The starting design is a 70-residue helical minibinder modelled against an HTH arsR-type domain-containing protein from the Microgenomates group. Its first helix lies across a largely helical face of the target, with the second and third helices on one flank and the fourth on the other.

Target sequence: MSFFLKILSEENRLRLLKELSKKENCVCDLVKSTKLSQSLISHHIADLKDFGLIKGREVGPRTYYSLTRKGQKVVQILGEVEV

Starting design: MSKLDRLALFLYLIYKVAGENAPKKLEERGLGEEALKAIEEYYEKLKKKYPKTVKKVEEELEEEEEEEEE

Predicted structure:
Amino acid sequence: MSFFLKILSEENRLRLLKELSKKENCVCDLVKSTKLSQSLISHHIADLKDFGLIKGREVGPRTYYSLTRKGQKVVQILGEVEV
Amino acid sequence: MSKLDRLALFLYLIYKVAGENAPKKLEERGLGEEALKAIEEYYEKLKKKYPKTVKKVEEELEEEEEEEEE
Repeated sequence: MSFFLKILSEENRLRLLKELSKKENCVCDLVKSTKLSQSLISHHIADLKDFGLIKGREVGPRTYYSLTRKGQKVVQILGEVEV
Repeated sequence: MSKLDRLALFLYLIYKVAGENAPKKLEERGLGEEALKAIEEYYEKLKKKYPKTVKKVEEELEEEEEEEEE
């Protein structure tokens, strides 16, 4: 059953990646767009960074996240298979 | 392609992108060998359900690994 829970968690990670494909986002932006808690978003962000799909850019007290090339490719592939 | 199928493909892509070089990071998130086996089994089902789609996915993955530009 842990695999099924991981699939559900991936829905949230995919939603975050799609938001990041539109523009750079800080965690507060992602809270607004996904309605996930800040702590959950921070956890998924750490995972996506470890996977090499996103990168952070520090701007004052905030970090803005954007897709890496690998992250862009993943989103592109998933978008193409959906059509 | 169903939502579940897309999410399973996303998991497979994470595994391929994170590479075989990061198994500890995958294990820390519950994507160790047991999860990997389940991902691969499901991916084989996706190959049968969506052969053209999976072929395109594999071509895109091969292209990125060979070029490694940007």

All structures here are computed rather than measured, and each change in binding is a structure prediction's assessment of the mutant's interface.

On the binder's first helix, Phe10 and Leu13 meet a hydrophobic patch around target Val74 and Leu78. The second helix reaches target Phe51, the third covers target Phe3, and the fourth runs along target Lys73, Ile77, Glu80 and Val81. Each mutant is made from, and compared with, the working design, meaning the best one so far. Swaps always refer to binder residues.

The first mutant, Arg6His/Ile14Arg, alters the first helix, where Arg6 rests against target Glu82, close to the like-charged target Lys18, and Ile14 touches target Phe51. The result is a large predicted loss. No reliable bound arrangement emerges, so there are no new contacts to read, but a long, charged arginine plausibly suits the hydrophobic surface at target Phe51 poorly.

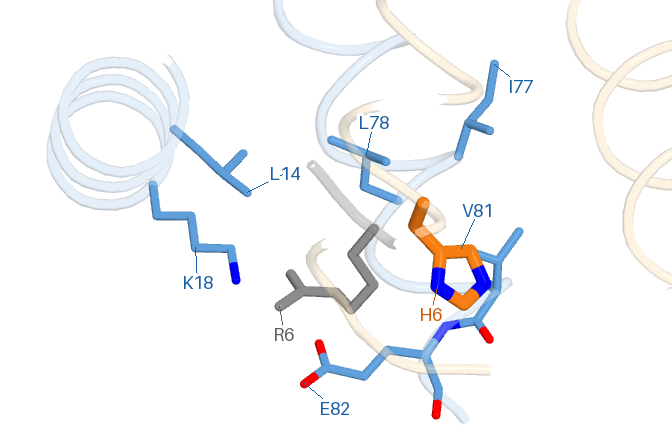
Arg6His overlaid on the starting pose, with the old side chain gray, the new one orange, and target residues including Lys18 and Glu82 blue. Each close-up shows one of several predicted models, with close polar atoms joined by dashes; some don't hold up in repeat predictions, and the text doesn't count them.

In Ile39Leu/Glu64Gln, the third-helix isoleucine originally touches target Phe3, while the fourth-helix glutamate only grazes target Arg69, Lys70 and Lys73. The pair is predicted to be neutral and is not kept. Leu39 still meets target Phe3 and Gln64 settles against target Lys73, with small contact shifts along the first helix. Both swaps preserve side-chain size, which may be why so little changes.

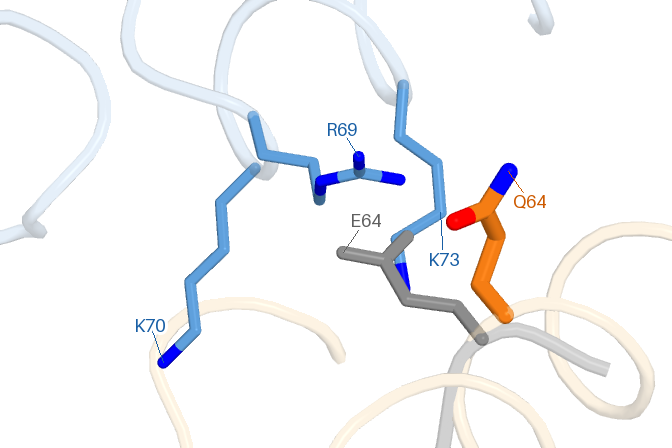
Glu64Gln beside target Arg69, Lys70 and Lys73.

Ile14Leu/Leu61Ile exchanges isomers at two sites: Ile14, against target Phe51, and Leu61 on the fourth helix, in marginal contact with target Ile77. This mutant is a far poorer predicted binder, and its placement on the target is uncertain. Hydrophobicity is conserved, so altered branching may be responsible, although the contacts do not explain so large an effect.

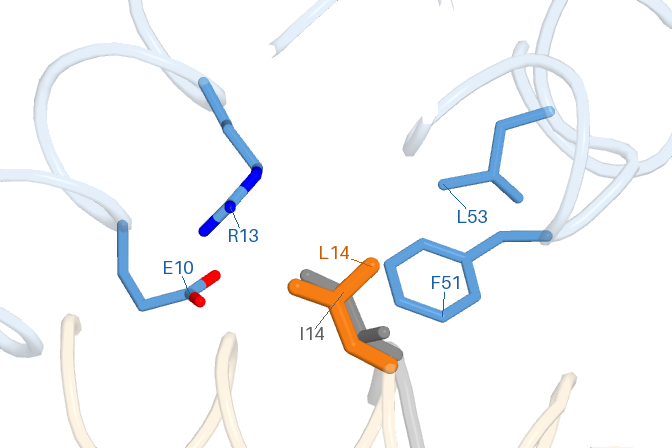
Ile14Leu with target Glu10, Arg13, Phe51 and Leu53.

Ala18Ile/Ile39Leu enlarges a first-helix alanine that just reaches target Phe51 and repeats the swap facing target Phe3. Predicted binding is essentially unchanged. Ile18 now lies against target Phe51 and Leu39 retains its partner, suggesting that extra hydrophobic contact at this edge adds little.

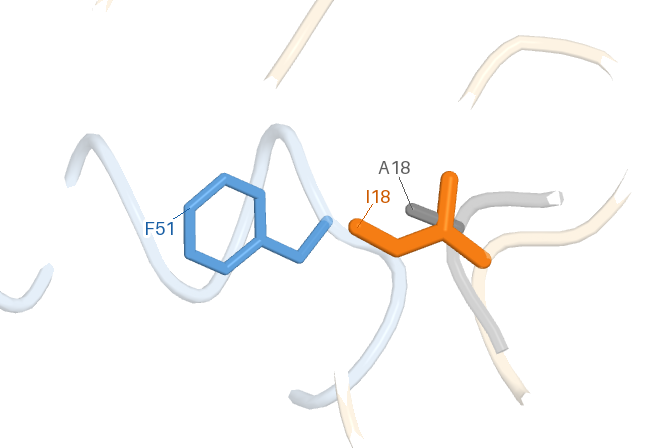
Ala18Ile next to target Phe51.

Arg6Ser/Ala38Met shortens the arginine lying between target Lys18 and Glu82 and lengthens a third-helix alanine that touches target Phe3. There is neither a predicted gain nor a loss. Ser6 scarcely reaches target Leu78 and Glu82, while Met38 stays on target Phe3. The arginine thus appears dispensable, which points toward Ile14Arg as the trouble in the first mutant.

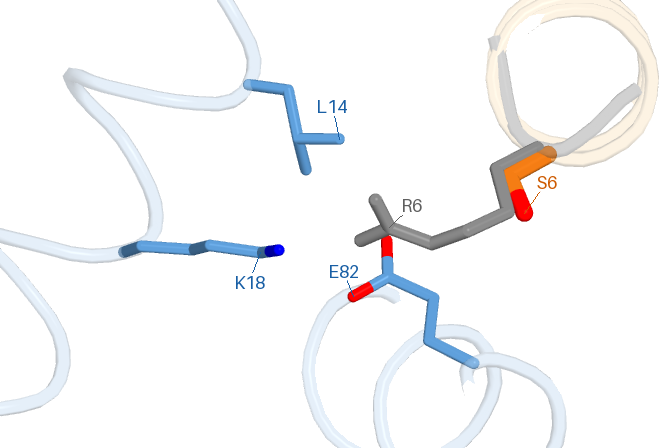
Arg6Ser with target Leu14, Lys18 and Glu82.

Phe10Val/Leu11Tyr changes the middle of the first helix. Phe10 sits among target Glu10, Arg13, Leu14, Leu17, Val74 and Leu78, and Leu11 touches target Phe3 and Glu10. A large predicted loss follows, leaving no dependable model of the complex. Valine is probably too small to fill the space that the phenyl ring occupies, though the tyrosine could also account for the result.

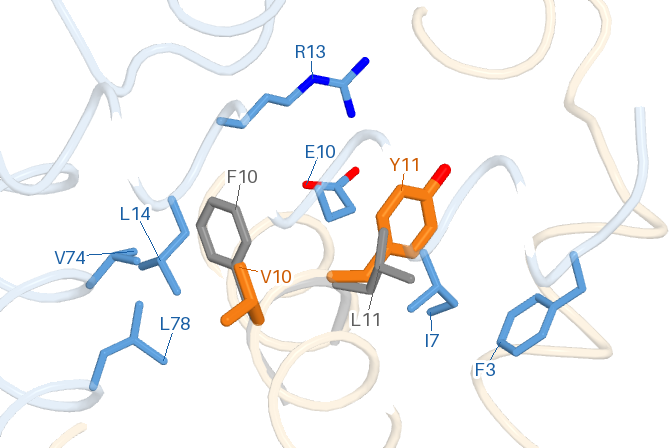
Phe10Val/Leu11Tyr among target Phe3, Glu10, Arg13, Leu14, Val74 and Leu78.

Arg6Asn/Leu61Asn puts asparagine in place of both the arginine on target Glu82 and the leucine skimming target Ile77. The combination is predicted to be strongly deleterious, and the binder has no well-defined position. Since position 6 accepts serine, suspicion falls on the loss of Leu61, which may support the binder's own packing.

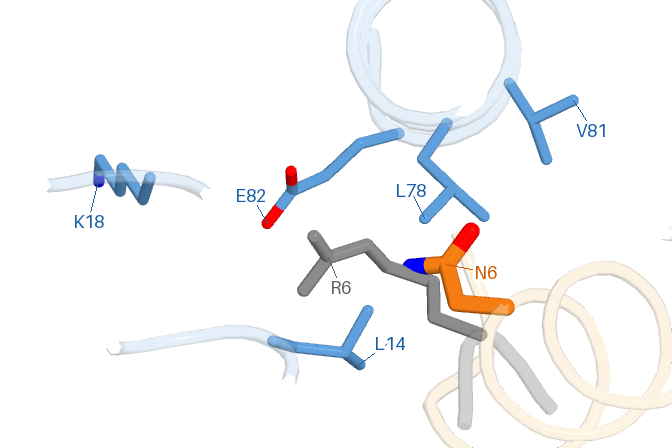
Arg6Asn near target Lys18, Leu78, Val81 and Glu82.

Leu7Glu/Val57Ile replaces a first-helix leucine that contacts target Ile7 and Glu11, and a fourth-helix valine that contacts target Ile77. The mutant is a much poorer predicted binder, with no trustworthy contacts to inspect. A glutamate at position 7 would remove hydrophobic surface and bring negative charge near target Glu10 and Glu11, although added bulk at position 57 may matter too.

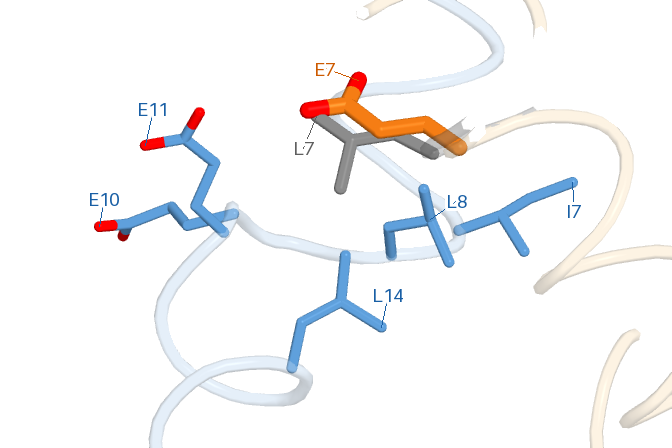
Leu7Glu with target Ile7, Leu8, Glu10 and Glu11.

Lys25Asp/Ala38Met reverses the charge of a second-helix lysine lying against target Asp50, and again enlarges the alanine on target Phe3. This brings a predicted loss and an uncertain binding mode. Met38 was tolerated in another pairing, so repulsion between the new aspartate and target Asp50 is the likelier cause.

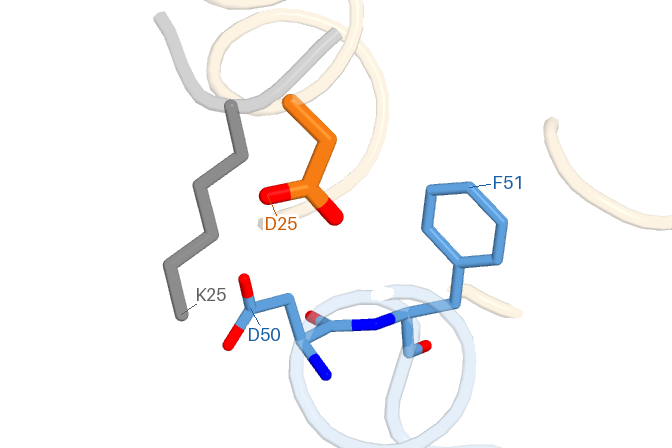
Lys25Asp beside target Asp50 and Phe51.

Lys25Glu/Glu60Asp changes the same lysine together with Glu60 on the fourth helix, which forms a salt bridge with target Lys73, touches target Ile77 and lies near target Glu80. The predicted loss is large, and the complex cannot be modelled with confidence. An acid would again face target Asp50, and the shorter Asp60, a weaker helix former, may add to the cost.

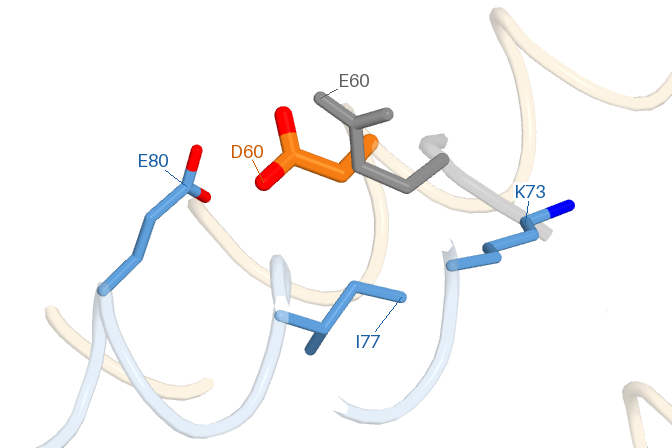
Glu60Asp with target Lys73, Ile77 and Glu80.

In Leu11Tyr/Lys25Arg, the residues replaced are the leucine on target Phe3 and Glu10 and the lysine on target Asp50. The swaps are predicted to be highly deleterious, with no convincing docked structure. Arginine preserves the charge at position 25, whereas Tyr11 has now appeared in two large losses. Its rigid ring may not fit here, though it is never tested alone.

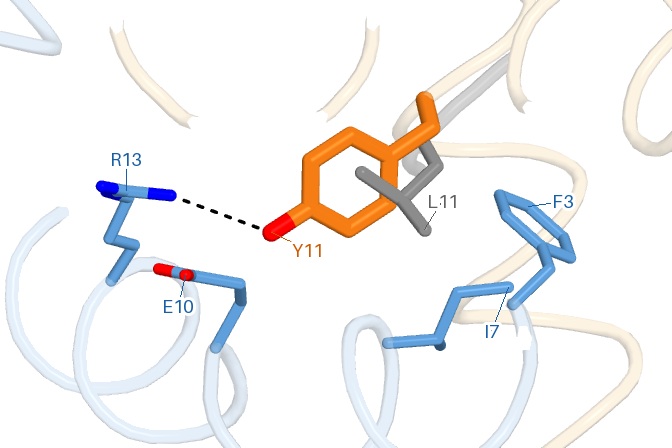
Leu11Tyr among target Phe3, Ile7, Glu10 and Arg13.

Leu11Lys/Lys56Tyr gives that leucine's position a flexible, charged side chain and replaces a fourth-helix lysine that forms a salt bridge with target Glu80. The mutant is about as good a predicted binder as the working design. Lys11 gives up target Phe3 but pairs with target Glu10, close to the positive target Arg13, while Tyr56 touches target Glu80 without a charge pair. One salt bridge may simply compensate for the other.

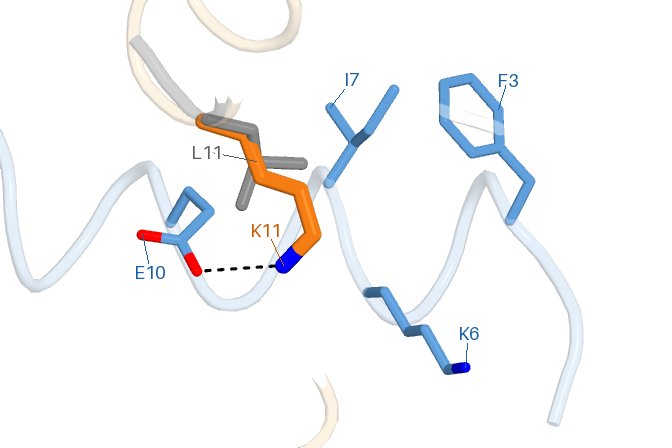
Leu11Lys with target Phe3, Lys6, Ile7 and Glu10.

Leu7Met/Val57Tyr returns to the leucine on target Ile7 and Glu11 and the valine on target Ile77. The outcome is a large predicted loss, without a reliable pose. Both mutants that alter these two positions fare badly, so the fit may be tight at either. Here the much bulkier tyrosine is a reasonable suspect.

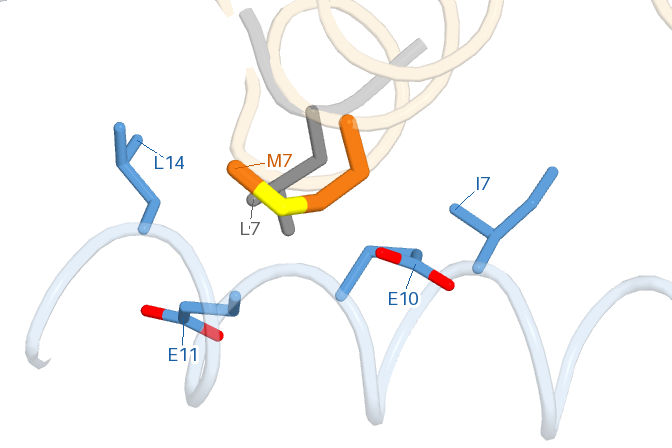
Leu7Met near target Ile7, Glu10, Glu11 and Leu14.

Lys25Tyr/Arg29Tyr replaces the lysine on target Asp50 and a loop arginine that lies against target Phe51 and forms a salt bridge with target Asp47. It is a poorer predicted binder whose contacts cannot be assigned. Removing two positive charges probably weakens the match to this acidic part of the target.

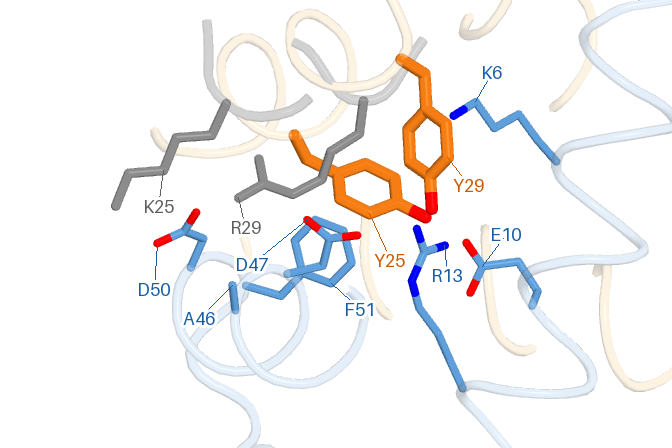
Lys25Tyr/Arg29Tyr overlaid on the working design's pose, with target Asp47, Asp50 and Phe51.

Leu11Lys/Glu60Gly again replaces the leucine on target Phe3 and Glu10, and removes the side chain that bridges to target Lys73. The change is predicted to be neutral, so the starting sequence remains the working design. Lys11 pairs with target Glu10 and touches target Ile7, while Gly60 makes almost no contact. Glu60 may contribute little overall because its attraction to target Lys73 is offset by repulsion from target Glu80.

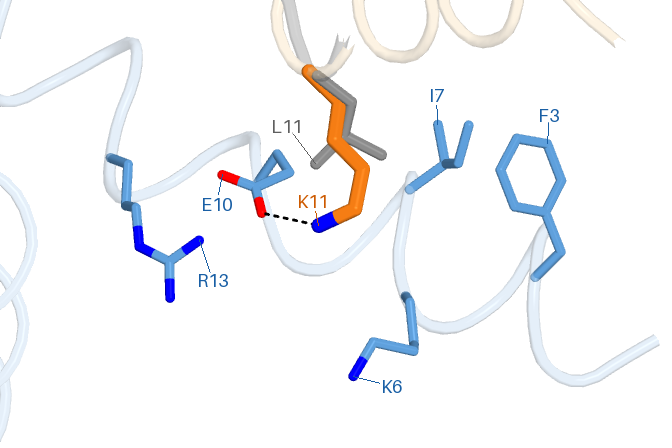
Leu11Lys beside target Phe3, Ile7, Glu10 and Arg13.

Lys56Ile/Glu60Arg alters both fourth-helix salt bridges, from Lys56 to target Glu80 and from Glu60 to target Lys73. It yields a predicted gain and becomes the working design. Arg60 takes over the bridge to target Glu80, lies along target Ile77 and makes a backbone hydrogen bond with target Lys73. Ile56 only brushes target Glu80 and Val81. Turning a repulsion at position 60 into an attraction is a plausible explanation, though the two swaps are not separated.

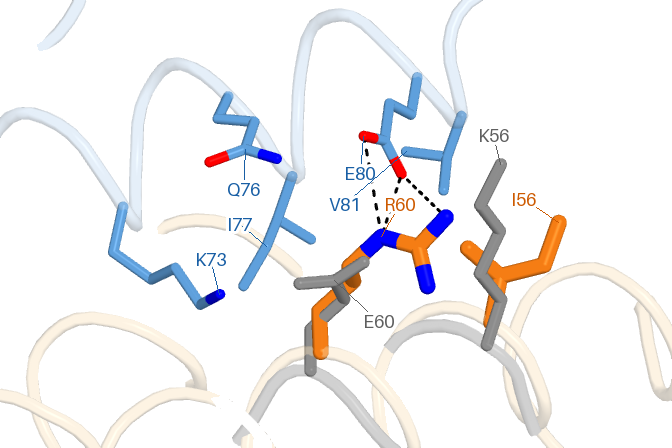
Lys56Ile/Glu60Arg with target Lys73, Ile77, Glu80 and Val81.

On this background, Ile14Thr/Glu28Lys changes the isoleucine on target Phe51 and a loop glutamate with no stable target contact. The mutant is a far better predicted binder, and both swaps are carried forward. Thr14 touches target Phe51 and Leu53, while Lys28 still has no steady partner. Binder Tyr15 now reaches target Phe51, and binder Leu26 reaches target Asp47 and Asp50. Some packing is lost, between binder Arg29 and target Asp47 and between the fourth helix and target Ile77.

Threonine keeps isoleucine's branching next to the backbone in a smaller side chain, unlike the leucine and arginine tried earlier, and may let neighbouring residues settle closer. Lys28 could also help by making the loop more positive near the target's aspartates, so neither swap can take sole credit.

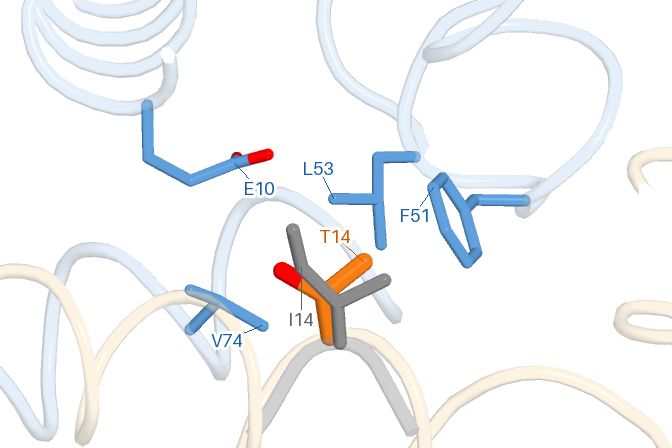
Ile14Thr among target Glu10, Phe51, Leu53 and Val74.

Thr53Ile/Glu64Phe modifies the fourth helix, where Thr53 touches target Val81 and Glu64 now has no persistent contact. The pair is predicted to be beneficial and is retained. Ile53 stays on target Val81, and Phe64 lies against target Lys70 and Lys73. Binder Ala18 gains a backbone hydrogen bond with target Lys70, binder Leu61 meets target Ile77, and binder Glu67 pairs with target Arg69, although binder Arg60 loses its backbone hydrogen bond. Isoleucine probably matches the nonpolar valine better, and the phenyl ring can cover the hydrocarbon stems of the lysines. Either or both may underlie the gain.

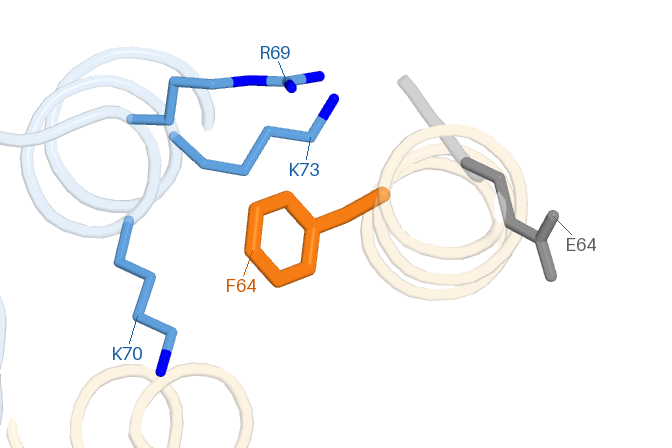
Glu64Phe beside target Arg69, Lys70 and Lys73.

The best design overall carries Ile14Thr/Glu28Lys/Thr53Ile/Lys56Ile/Glu60Arg/Glu64Phe. It is a far better predicted binder than the starting design, and its interface is modelled with confidence.

Final design: MSKLDRLALFLYLTYKVAGENAPKKLEKRGLGEEALKAIEEYYEKLKKKYPKIVKIVEERLEEFEEEEEE

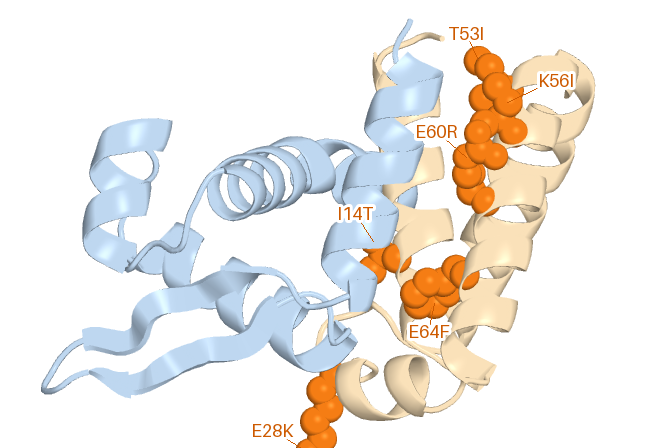
The final complex, with the target pale blue, the binder pale orange and the side chains that differ from the start as orange spheres.

For this target, the predictions favor a hydrophobic first helix, with binder Leu7, Phe10 and Leu13 covering the surface that runs from target Leu8 through Leu14 to Val74 and Leu78. Beside target Phe51 and Leu53, they favor a small, branched threonine at binder position 14, seen together with lysine at 28. Positive charge suits the region facing target Asp47 and Asp50, both of which pair with binder Arg29 in the final model. Along the fourth helix, the preferred pattern is isoleucine at 53 and 56 over target Val81, arginine at 60 for target Glu80, and phenylalanine at 64 across target Lys70 and Lys73, with binder Glu67 and Glu68 meeting target Arg69.

Binder positions 6, 18, 38 and 39 accept some variation without predicted benefit, as does position 11 with lysine. The predictions disfavor mutants that shrink Phe10, put tyrosine at 11, put arginine or leucine at 14, strip positive charge from 25 and 29, or disturb Leu7, Val57 or Leu61. Because every swap is made alongside another, these preferences are firmer for the pairs than for any single residue.